# Antibody design against an acetyl-CoA carboxylase biotin carboxyl carrier protein

Target, the Bacteroidota acetyl-CoA carboxylase biotin carboxyl carrier protein subunit: MAENTIYKPLIVHSAVYKTEYTRKYENRIKWEKPDENKILSFIPGTIIGIQAKEGQKLKEGDVILILEAMKMHNKVQMPFDGKVVKIYVTKGEKIPKMHLMLEVERI

Starting antibody Fv, numbered sequentially along each chain: VH: QVQLVESGGGLVKPGGSLRLSCAASGFTFSDYKMNWVRQAPGKGLEWVGRIRPKRDGGTTDHAAPVKGRFAISRDDSENTLYLQMNSLKTEDTAVYYCTTEGGPPGYSYIRIFGVWGQGTMVTVSS VL: DIQMTQSPSSLSASVGDRVTITCRAGQSVGFIVNWYQQKPGKAPKLLIYATLFLQSGVPSRFSGSGSGTDFTLTISSLQREDFATYYCQQAYRGFSFGGGTKVEIK

Co-folded model of the target and the binder:
């Protein structure tokens, strides 16, 4: 993936936030491959439903979970055909921005 | 420097065929879902179709008006996206843009058209 | 396809005006609505993604919001460089664009 340029707008925000990361990630490698298998929250919110189960095969576009923010239900969808490897959140949980919600892998 | 450059546009008669190319540079083309979007003169944007990376099966989707007439393909060794247009109609007259599709790492479920070419004009006229 | 009904189709405004453009989805699309800006003779460029988030380099006078199936792009104080056509796009199921809103100098 050409994450550096296509993701520049979000990465630029993340890069500005990167100095705020330094305290949390003191021993970080100076370069880091993006991990498309990790699914992060893009906004703080509440998990109001989890449609997927660990081990389940899903197609691109299938709803994995529902994240409620600002009274809107965001249906987080599978980004590619694959399998749910691990779910780190539970229904009712309040989570911050950039929180690891689950891991997936391509079949 | 990320760039998409379309080519192959021109004047063609109804019923004819034309193949558009989109040359990509500055990113790992083979990792990206790619799209075609068109815009008739003085009109809005219309999605034409998409192609997935080969690692995701290389499958395509097309908008109803072009299904069966247009075919999207990619050559990852040449970093090039193609649109084969057959049985062209006057309503296919438009500027054709190629775009990338995706979100940043961890947020790839947020689908955005982040990089656009400048477009190539296709005119279908007698 | 999920229809995106955008209004108004055009508007005239002066520098400094607050401008509001709306887009209604024919069914729920969650936060998966993007906004693009297009100037004459140019390709569209991404302005706002996922209803709320500004693309890098986009001035803070631009903002987005959504409620149910209704989505709004707001320019809090219109600048000369903001005269353009704006398109909403749903990207939840397939892709479809609103009809566009041309913002013109009064």
């Amino acid at each position: 993936m050409a994450e550096n340029t296509i993701y520049k707008p979000l990465i630029v925000h993340s890069a500005v936030y990167k100095t705020e990361y330094t305290r949390k990630y003191e021993n970080r490698i100076k370069w880091e491959k993006p991990d498309e298998n990790k699914i992060l929250s893009f906004i703080p919110g509440t998990i109001i439903g989890i449609q997927a189960k660990e081990g389940q095969k899903l197609k691109e576009g299938d709803v994995i979970l529902i994240l409620e923010a600002m009274k809107m239900h965001n249906k987080v969808q599978m980004p590619f055909d694959g399998k749910v490897v691990k779910i780190y959140v539970t229904k009712g949980e309040k989570i911050p921005k950039m929180h690891l919600m689950l891991e997936v892998e391509r079949i | 420097q990320v760039q998409l450059v379309e080519s192959g546009g021109g004047l063609v008669k109804p019923g004819g065929s034309l193949r558009l190319s989109c040359a990509a540079s500055g990113f790992t083309f083979s990792d990206y879902k790619m799209n075609w979007v068109r815009q008739a003169p003085g009109k809005g944007l219309e999605w034409v179709g998409r192609i997935r990376p080969k690692r995701d099966g290389g499958t395509t989707d097309h908008a109803a008006p072009v299904k069966g007439r247009f075919a999207i393909s990619r050559d990852d060794s040449e970093n090039t996206l193609y649109l084969q247009m057959n049985s062209l109609k006057t309503e296919d007259t438009a500027v054709y843009y190629c775009t990338t599709e995706g979100g940043p790492p961890g947020y790839s479920y947020i689908r955005i058209f982040g990089v656009w070419g400048q477009g190539t004009m296709v005119t279908v006229s007698s | 396809d999920i229809q995106m009904t955008q209004s108004p189709s055009s508007l005239s405004a002066s520098v400094g005006d607050r401008v509001t453009i709306t887009c209604r989805a024919g069914q729920s699309v969650g936060f998966i609505v993007n906004w693009y800006q297009q100037k004459p003779g140019k390709a569209p460029k991404l302005l706002i993604y996922a209803t709320l988030f500004l693309q890098s380099g986009v001035p803070s006078r631009f903002s987005g919001s959504g409620s149910g199936t209704d989505f709004t792009l707001t320019i809090s104080s219109l600048q000369r460089e903001d005269f353009a056509t704006y398109y909403c796009q749903q990207a939840y199921r397939g892709f479809s664009f609103g009809g566009g809103t041309k913002v013109e100098i009064k």

All structures here are computed, and every effect on binding is a prediction drawn from them rather than a measurement.

## Trial 1

VH Arg52, in CDR-H2, forms a salt bridge with target Glu60. VH Tyr107, in CDR-H3, lies against target Leu40, Ser41 and Phe42 and hydrogen-bonds to the Ser41 backbone. For predicted binding, is VH p.Arg52Tyr/p.Tyr107Leu an upgrade or a downgrade?

Result: A large downgrade, so the starting design remains the current lead. Tyr52 offers target Glu60 a hydrogen bond but no charge, and VH Arg50 loses its bridge there as the antibody shifts, although VH Arg111 gains one. Leu107 trades target Ser41 for Met98. Either the disturbed charge pairing or the missing tyrosine hydroxyl could be responsible.

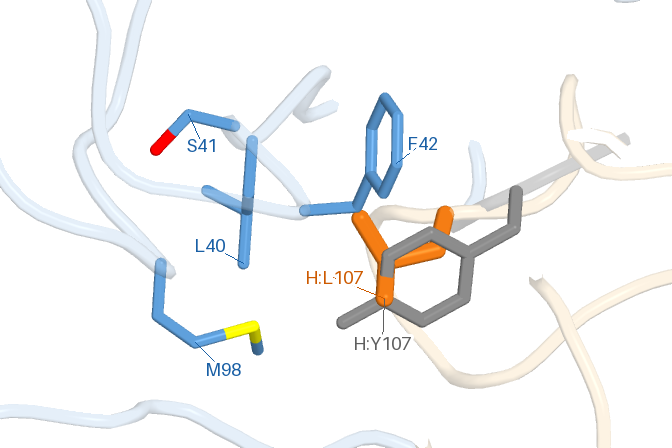
VH p.Tyr107Leu, with the old side chain gray, the new one orange and target Leu40, Ser41, Phe42 and Met98 blue. These views use one predicted model apiece and draw its polar contacts as dashes; some don't hold up in repeat predictions, and the text doesn't count them.

## Trial 2

VL Tyr92, in CDR-L3, rests against target Lys75 and Gln77, and its backbone hydrogen-bonds to Gln77. Is VL p.Tyr92Ile predicted to weaken the interaction?

Result: No, the modelled interaction tightens, and this variant becomes the current lead. Ile92 keeps both contacts with target Gln77 but leaves Lys75. The ring seems dispensable, perhaps because a backbone bond does not require it, though the contacts do not explain the gain.

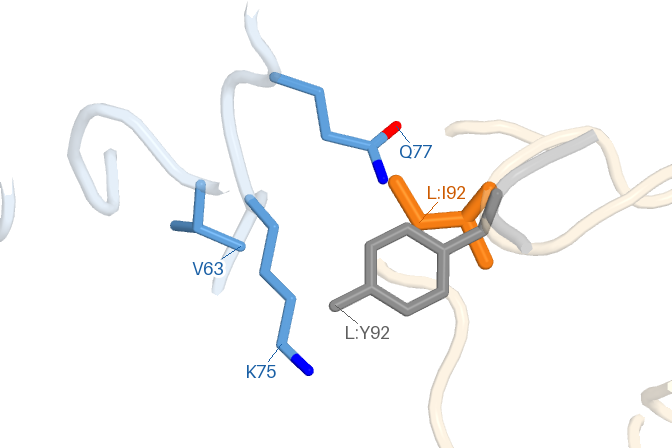
VL p.Tyr92Ile beside target Val63, Lys75 and Gln77.

## Trial 3

VH Gly103 has no steady contact, VL Ile32 in CDR-L1 grazes target Phe42, and VL Ile92 engages target Gln77. Does VH p.Gly103Ala with VL p.Ile32Lys/p.Ile92Leu leave predicted binding unchanged?

Result: No, predicted binding goes up, and all three replacements enter the current lead. Lys32 hydrogen-bonds to target Gln77 and the Lys75 backbone, while Leu92 recovers contact with Lys75. Ala103 stays clear of the target. VH Ser108, VH Tyr109 and VL Leu52 also pick up target Pro79, Met101 and Met70, respectively. A long hydrogen-bond donor plausibly suits this exposed strand, but the credit cannot be divided.

## Trial 4

In CDR-H3, VH Pro105 contacts target Glu3, Ile11 and Pro34. VH Tyr109 nestles among target Ile39, Leu40, Phe42, Val76 and Met101, hydrogen-bonding to the backbone of Leu40 and Phe42. Is VH p.Pro105Tyr/p.Tyr109Phe predicted to bind worse than the current lead?

Result: Yes, it is predicted to bind worse and is dropped. Phe109 keeps most of the nonpolar contacts but, lacking a hydroxyl, loses the hydrogen bonds. Tyr105 only skims target Pro34. Leaving backbone groups without a partner may be costly, as may losing the proline.

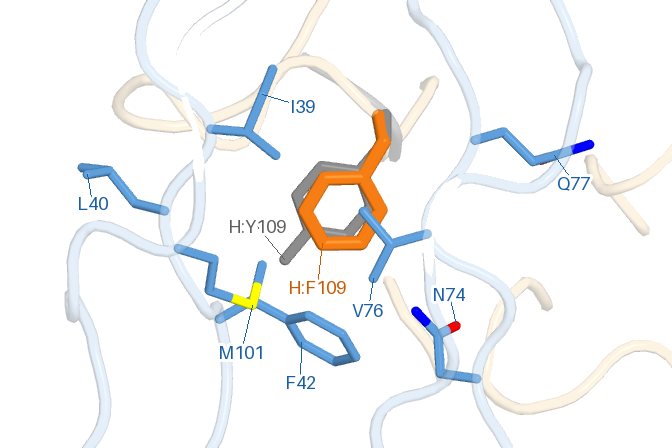
VH p.Tyr109Phe among target Ile39, Leu40, Phe42, Val76 and Met101.

## Trial 5

VH Gly106 lightly touches target Pro34, Lys38 and Leu40. VL Phe31, in CDR-L1, covers target Phe42, Ile43, Ala69, Met70, Met72 and Asn74, and VL Leu52 meets target Met70. We need predicted binding at least as good as the current lead's: does VH p.Gly106Gln with VL p.Phe31Asp/p.Leu52Ile clear that bar?

Result: No, it falls far short in the prediction. Asp31 turns to target His73, Asn74 and Lys75, abandoning the hydrophobic patch, which a carboxylate is poorly suited to cover. Ile52 reaches target Met70 and Met72, and Gln106 only brushes Ala15. The lost aromatic cover is a likely contributor.

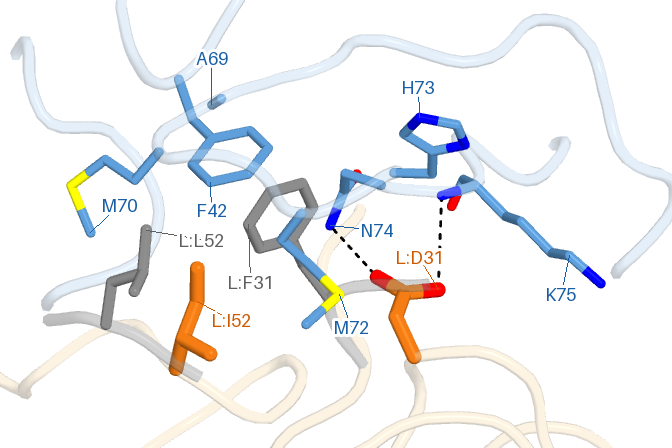
VL p.Phe31Asp/p.Leu52Ile with target Phe42, Ala69, Met70, Met72, His73, Asn74 and Lys75.

## Trial 6

VH Tyr109 and VL Phe31 both lean on target Phe42, while VH Gly114 has no steady contact. Would VH p.Tyr109Phe/p.Gly114Val with VL p.Phe31Val strengthen the modelled grip?

Result: No, it greatly weakens the modelled grip, and the current lead stands. Phe109 again forfeits the hydrogen bonds, Val31 reaches only target Phe42 and Asn74, and Val114 stays out of contact. Keeping these positions hydrophobic seems insufficient; reach and hydrogen bonding probably matter too.

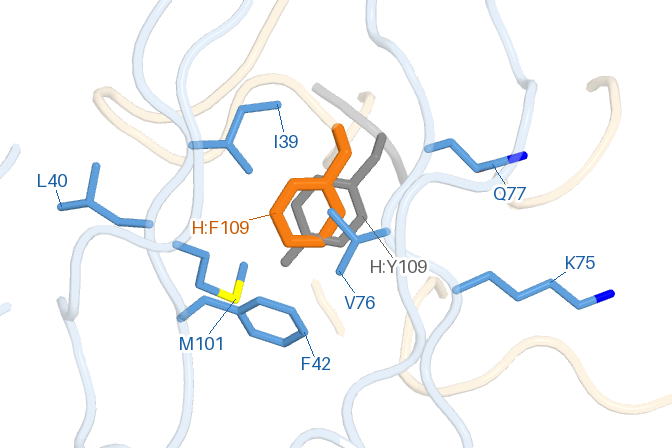
VH p.Tyr109Phe with target Ile39, Leu40, Phe42, Val76 and Met101.

## Trial 7

VH Tyr32, in CDR-H1, grazes target Ile6, and VH Ile110, in CDR-H3, sits against target Phe42. For predicted binding, is VH p.Tyr32Phe/p.Ile110Phe an upgrade or a downgrade?

Result: A large downgrade, and neither replacement is kept. Phe32 makes no lasting contact. Phe110 still meets target Phe42, but VH Tyr107 leaves target Leu40, Ser41 and Phe42 for Pro34. The added ring may crowd its neighbour off the strand.

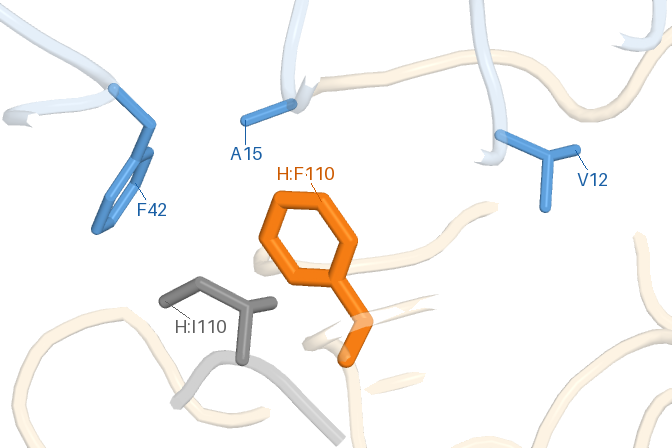
VH p.Ile110Phe near target Val12, Ala15 and Phe42.

## Trial 8

VH Pro105 contacts target Glu3, Ile11 and Pro34, VL Phe31 spans the target's hydrophobic patch, and VL Ser56 in CDR-L2 brushes target Asn4. Is VH p.Pro105Tyr with VL p.Phe31Val/p.Ser56Pro predicted to weaken the interaction?

Result: Yes, the modelled interaction weakens sharply, and the variant is discarded. Val31 holds target Phe42, Met70 and Asn74 but misses Ile43, Ala69 and Met72. Tyr105 hardly reaches target Pro34, and Pro56 has no steady partner. Valine again looks too short, although it has not been tried alone.

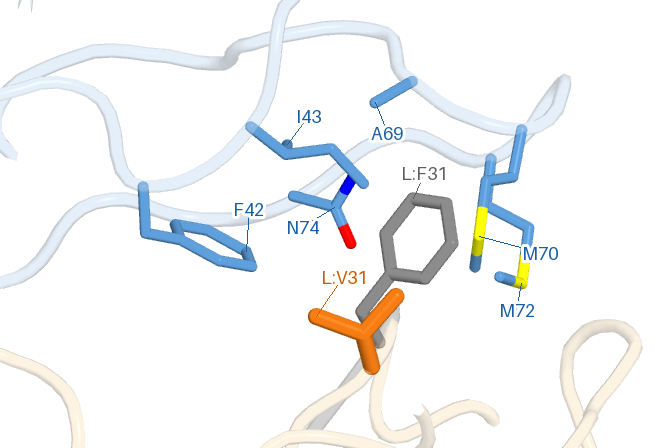
VL p.Phe31Val against target Phe42, Ile43, Ala69, Met70, Met72 and Asn74.

## Trial 9

VH Arg50, in CDR-H2, pairs with target Glu60, VH Tyr109 fills the site around target Ile39 and Val76, and VL Leu54 skims target Ala2. Does VH p.Arg50Pro/p.Tyr109Ala with VL p.Leu54Val leave predicted binding unchanged?

Result: No, predicted binding drops steeply, so the current lead stays. Pro50 and Val54 lose contact, and Ala109 only grazes target Ile39 and Gln77. VH Lys33 also loses its hydrogen bond to the target Pro79 backbone. Removing a salt bridge and vacating the tyrosine's site probably both hurt, and proline may distort its own strand.

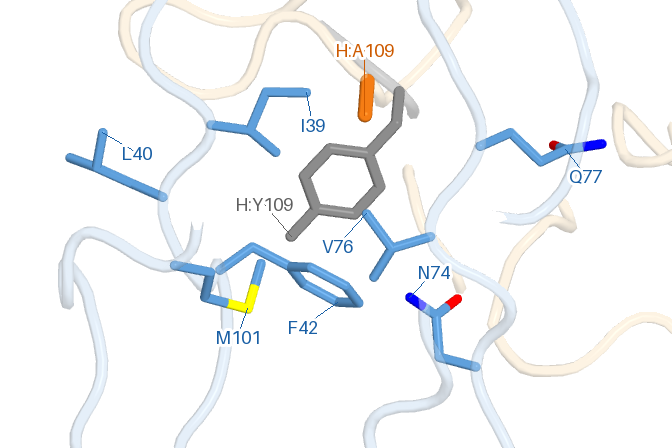
VH p.Tyr109Ala with target Ile39, Leu40, Phe42, Val76, Gln77 and Met101.

## Trial 10

VH Arg55, in CDR-H2, bridges to target Glu36 while lying against the like-charged target Arg106. VH Thr100 brushes target Ile6, and VH Pro105 contacts target Glu3, Ile11 and Pro34. Is VH p.Arg55Trp/p.Thr100Tyr/p.Pro105Arg predicted to bind worse than the current lead?

Result: Yes, it is predicted to bind worse and is set aside. Trp55 lies against target Phe80 and Arg106, Tyr100 loses contact, and Arg105 keeps only target Pro34. VH Asp56 parts from target Arg106, and VH Arg52 moves its bridge from target Glu60 to Asp81. Relieving the repulsion apparently does not repay these losses.

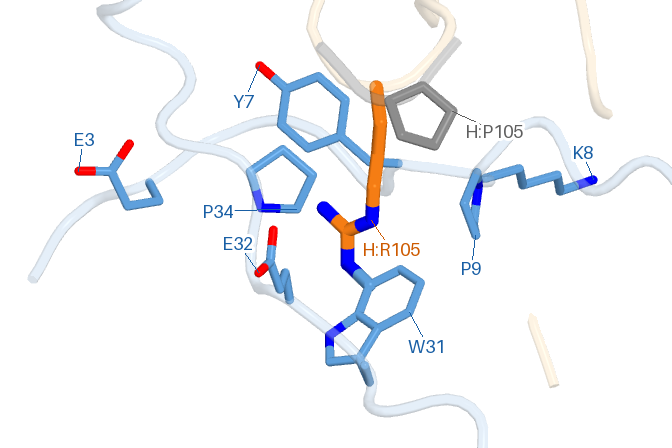
VH p.Pro105Arg near target Glu3, Tyr7, Trp31, Glu32 and Pro34.

## Trial 11

VH Tyr109 combines nonpolar contacts with hydrogen bonds to the backbone of target Leu40 and Phe42. Does VH p.Tyr109Lys at least match the current lead's predicted binding?

Result: No, it falls far short in the prediction and is rejected. No reliable bound arrangement emerges, so new contacts cannot be described. Here the loss belongs to a single replacement. Lysine can donate hydrogen bonds, but it would likely bring a charge into hydrophobic surroundings without filling the ring's space.

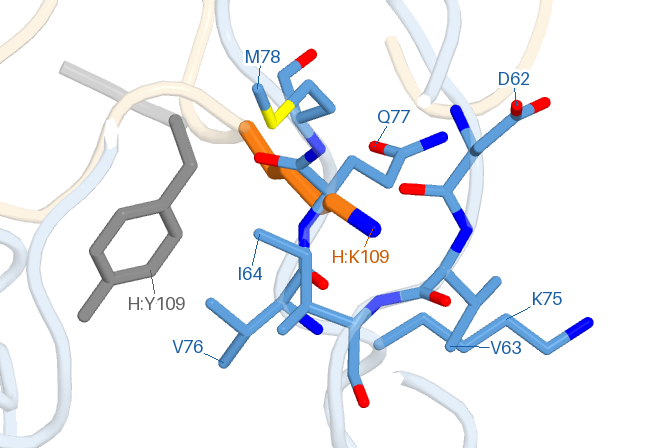
VH p.Tyr109Lys, laid onto the earlier design's pose, with target Val63, Ile64, Lys75, Val76, Gln77 and Met78.

## Trial 12

VH Ser108, in CDR-H3, touches target Pro79, and the framework residue VL Tyr49 grazes target Ala2 and Glu3. Would VH p.Ser108Leu with VL p.Tyr49Ser strengthen the modelled grip?

Result: No, it weakens the modelled grip, and neither is retained. Leu108 keeps target Pro79 and extends to Glu36, while Ser49 loses contact. Leucine may sit poorly beside a carboxylate, or VL Tyr49 may support the neighbouring loops; the contacts do not settle it.

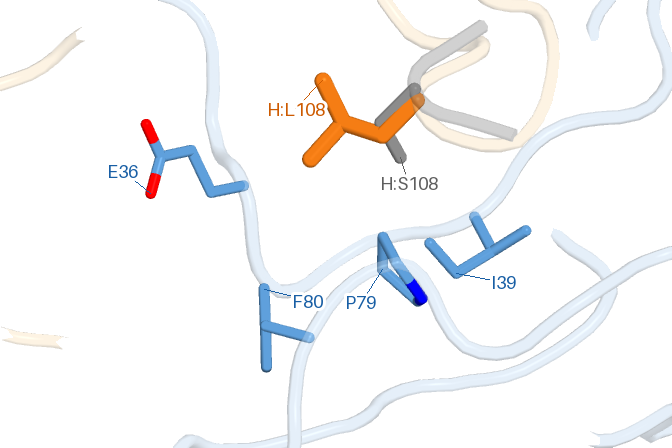
VH p.Ser108Leu beside target Glu36, Ile39, Pro79 and Phe80.

## Trial 13

VH Arg55 sits between target Glu36 and Arg106, and VH Tyr107 lies along target Leu40, Ser41 and Phe42. For predicted binding, is VH p.Arg55Glu/p.Tyr107Leu an upgrade or a downgrade?

Result: A downgrade, leaving the current lead in place. Glu55 gives up target Glu36 but forms salt bridges with target Lys33 and Arg106. Leu107 again trades target Ser41 for Met98, while VH Ile110 leaves target Phe42 and VL Phe31 leaves target Met72. Looser hydrophobic packing may outweigh the attractive new charge pairs.

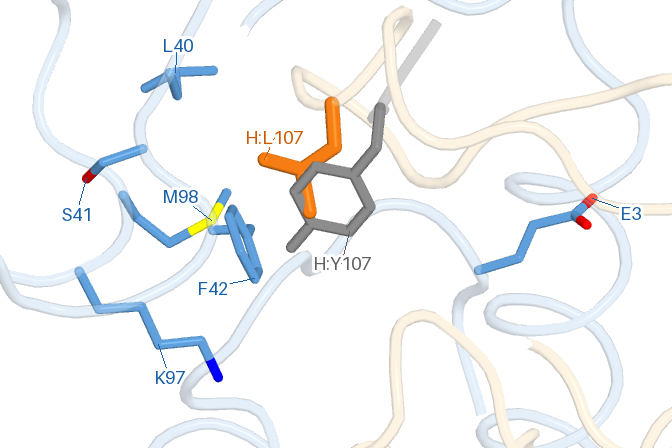
VH p.Tyr107Leu with target Leu40, Ser41, Phe42, Lys97 and Met98.

## Trial 14

VH Asp56, in CDR-H2, pairs with target Arg106, and VH Gly106 lies close to target Pro34, Lys38 and Leu40. VL Lys32 hydrogen-bonds to target Lys75 and Gln77. Is VH p.Asp56Thr/p.Gly106Met with VL p.Lys32Asp predicted to weaken the interaction?

Result: Yes, severely so in the prediction, and the variant is dropped. The complex cannot be modelled with confidence, so any explanation is tentative. Threonine lacks the charge for a salt bridge, methionine may not fit where glycine does, and aspartate cannot replace lysine as a donor.

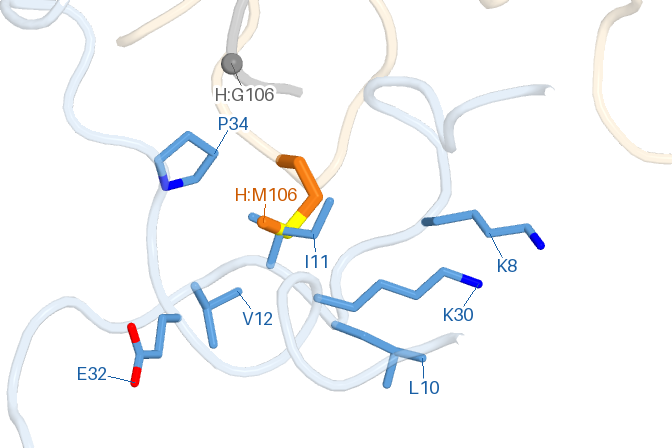
VH p.Gly106Met, laid onto the earlier design's pose, with target Leu10, Ile11, Val12, Glu32 and Pro34.

## Trial 15

VH Asp56 bridges to target Arg106, VL Gly30 skims target Met72 and His73, and VL Ala91 skims target Gln77. Does VH p.Asp56Gly with VL p.Gly30Ala/p.Ala91Pro leave predicted binding unchanged?

Result: No, predicted binding falls a long way, and the current lead holds. Gly56 only grazes target Asp81, and VH Arg55 loses target Glu36. Ala30 remains marginal, and Pro91 loses contact. The aspartate may help position its arginine neighbour, though the proline could also disturb CDR-L3.

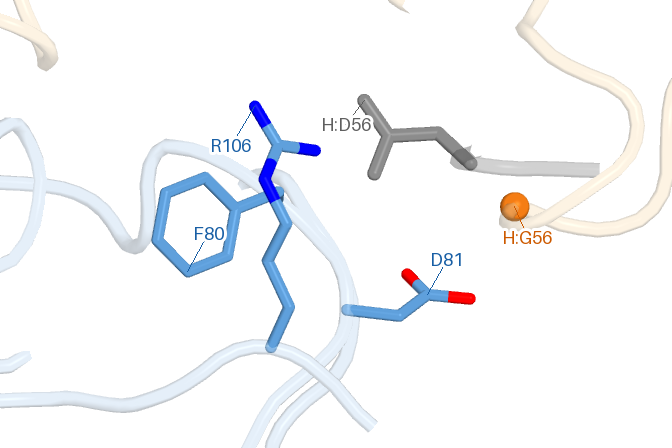
VH p.Asp56Gly near target Phe80, Asp81 and Arg106.

## Trial 16

In CDR-H3, VH Thr100 grazes target Ile6, VH Gly102 has no steady partner, and VH Tyr109 bonds to the backbone of target Leu40 and Phe42. Is VH p.Thr100Ser/p.Gly102Phe/p.Tyr109Leu predicted to bind worse than the current lead?

Result: Yes, it is predicted to bind far worse and is discarded. Leu109 contacts target Ile39, Val76 and Pro79 without hydrogen bonding. Ser100 loses contact, Phe102 just reaches target Trp31, and the bridge from VH Arg50 to target Glu60 breaks. Like the other substitutes, leucine seems unable to do both of tyrosine's jobs.

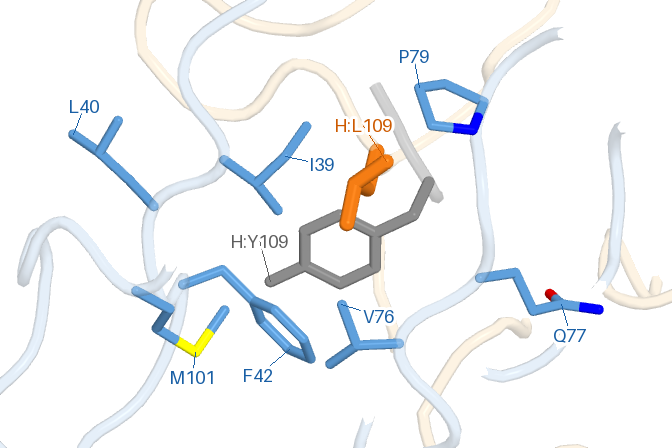
VH p.Tyr109Leu with target Ile39, Leu40, Phe42, Val76, Pro79 and Met101.

## Trial 17

VH Pro105 contacts target Glu3, Ile11 and Pro34. In CDR-L2, VL Ala50 meets target Phe42 and VL Leu54 brushes target Ala2. Does VH p.Pro105Val with VL p.Ala50Trp/p.Leu54Met at least match the current lead's predicted binding?

Result: No, it falls far short in the prediction, and nothing is carried forward. Val105 and Met54 lose contact. Trp50 still touches target Phe42, but VH Tyr109 loses its bond to that residue's backbone and VH Tyr107 leaves target Leu40. Crowding by tryptophan or a loop loosened without proline could explain this.

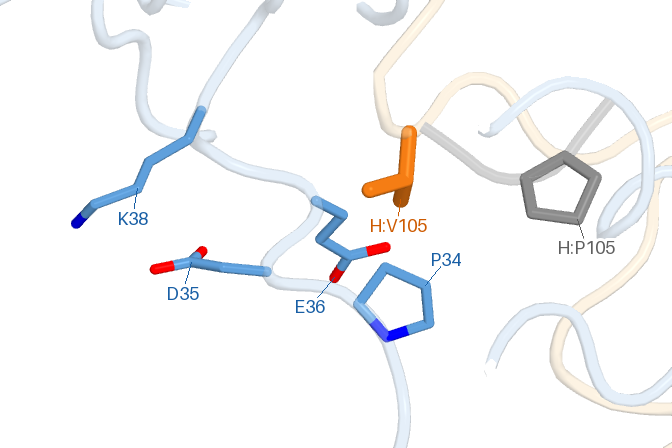
VH p.Pro105Val, with the old binder laid onto the new pose, near target Pro34, Asp35, Glu36 and Lys38.

## Trial 18

VH Ser108 touches target Pro79, and VH Gly114 has no steady contact. Would VH p.Ser108Pro/p.Gly114Thr strengthen the modelled grip?

Result: Yes, it strengthens predicted binding and becomes the current lead. Pro108 adds target Ile39 to Pro79, Thr114 stays off the target, and VL Leu52 releases target Met70. A compact nonpolar ring may suit this spot and stiffen the loop between VH Tyr107 and Tyr109, although Thr114 could contribute indirectly.

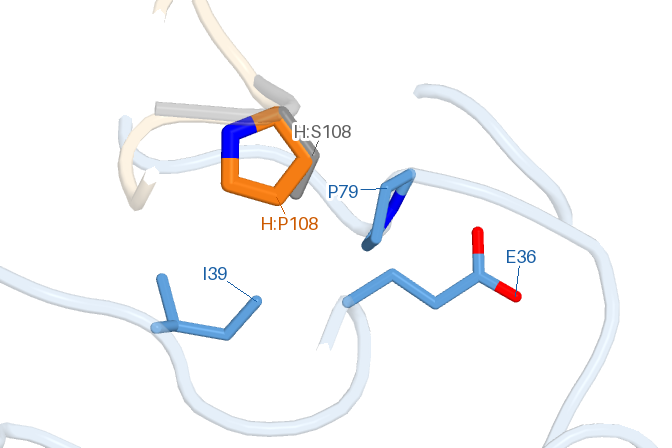
VH p.Ser108Pro beside target Glu36, Ile39 and Pro79.

## The resulting design and the target's preferences

The best design carries VH p.Gly103Ala/p.Ser108Pro/p.Gly114Thr and VL p.Ile32Lys/p.Tyr92Leu. It is predicted to bind far better than the start, with a confidently modelled interface.

Final sequence: VH: QVQLVESGGGLVKPGGSLRLSCAASGFTFSDYKMNWVRQAPGKGLEWVGRIRPKRDGGTTDHAAPVKGRFAISRDDSENTLYLQMNSLKTEDTAVYYCTTEGAPPGYPYIRIFTVWGQGTMVTVSS VL: DIQMTQSPSSLSASVGDRVTITCRAGQSVGFKVNWYQQKPGKAPKLLIYATLFLQSGVPSRFSGSGSGTDFTLTISSLQREDFATYYCQQALRGFSFGGGTKVEIK

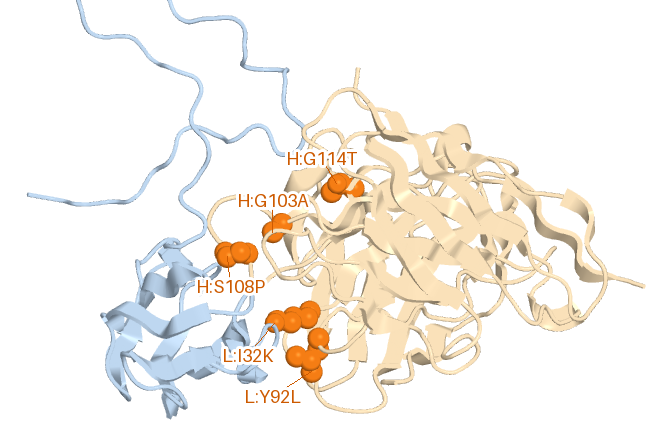
The whole final complex, with the target pale blue, the binder pale orange and the side chains that differ from the start as orange spheres.

The predictions favor a close hydrophobic fit around target Phe42. VH Tyr109 has the clearest support, with a ring for target Ile39, Phe42, Val76 and Met101 and a hydroxyl for the nearby backbone. They also favor aromatic side chains at VH 107 and VL 31, the latter covering target Ile43, Ala69, Met70 and Met72. Modest side chains at VH 110 and VL 50, glycine at VH 106 and prolines at VH 105 and 108 complete the fit.

Around this core, the models favor positive VH Lys33, Arg50 and Arg52 for target Glu60, VH Arg55 for target Glu36, and negative VH Asp56 for target Arg106. Beside target Lys75 and Gln77, they favor a long donor at VL 32 and an aliphatic residue at VL 92.

Most of these preferences are inferred from replacements made together. With that caution, the predictions argue against putting charge at VH 109 or VL 31, shrinking the aromatic anchors, adding bulk around target Phe42, and giving up established salt bridges for new contacts.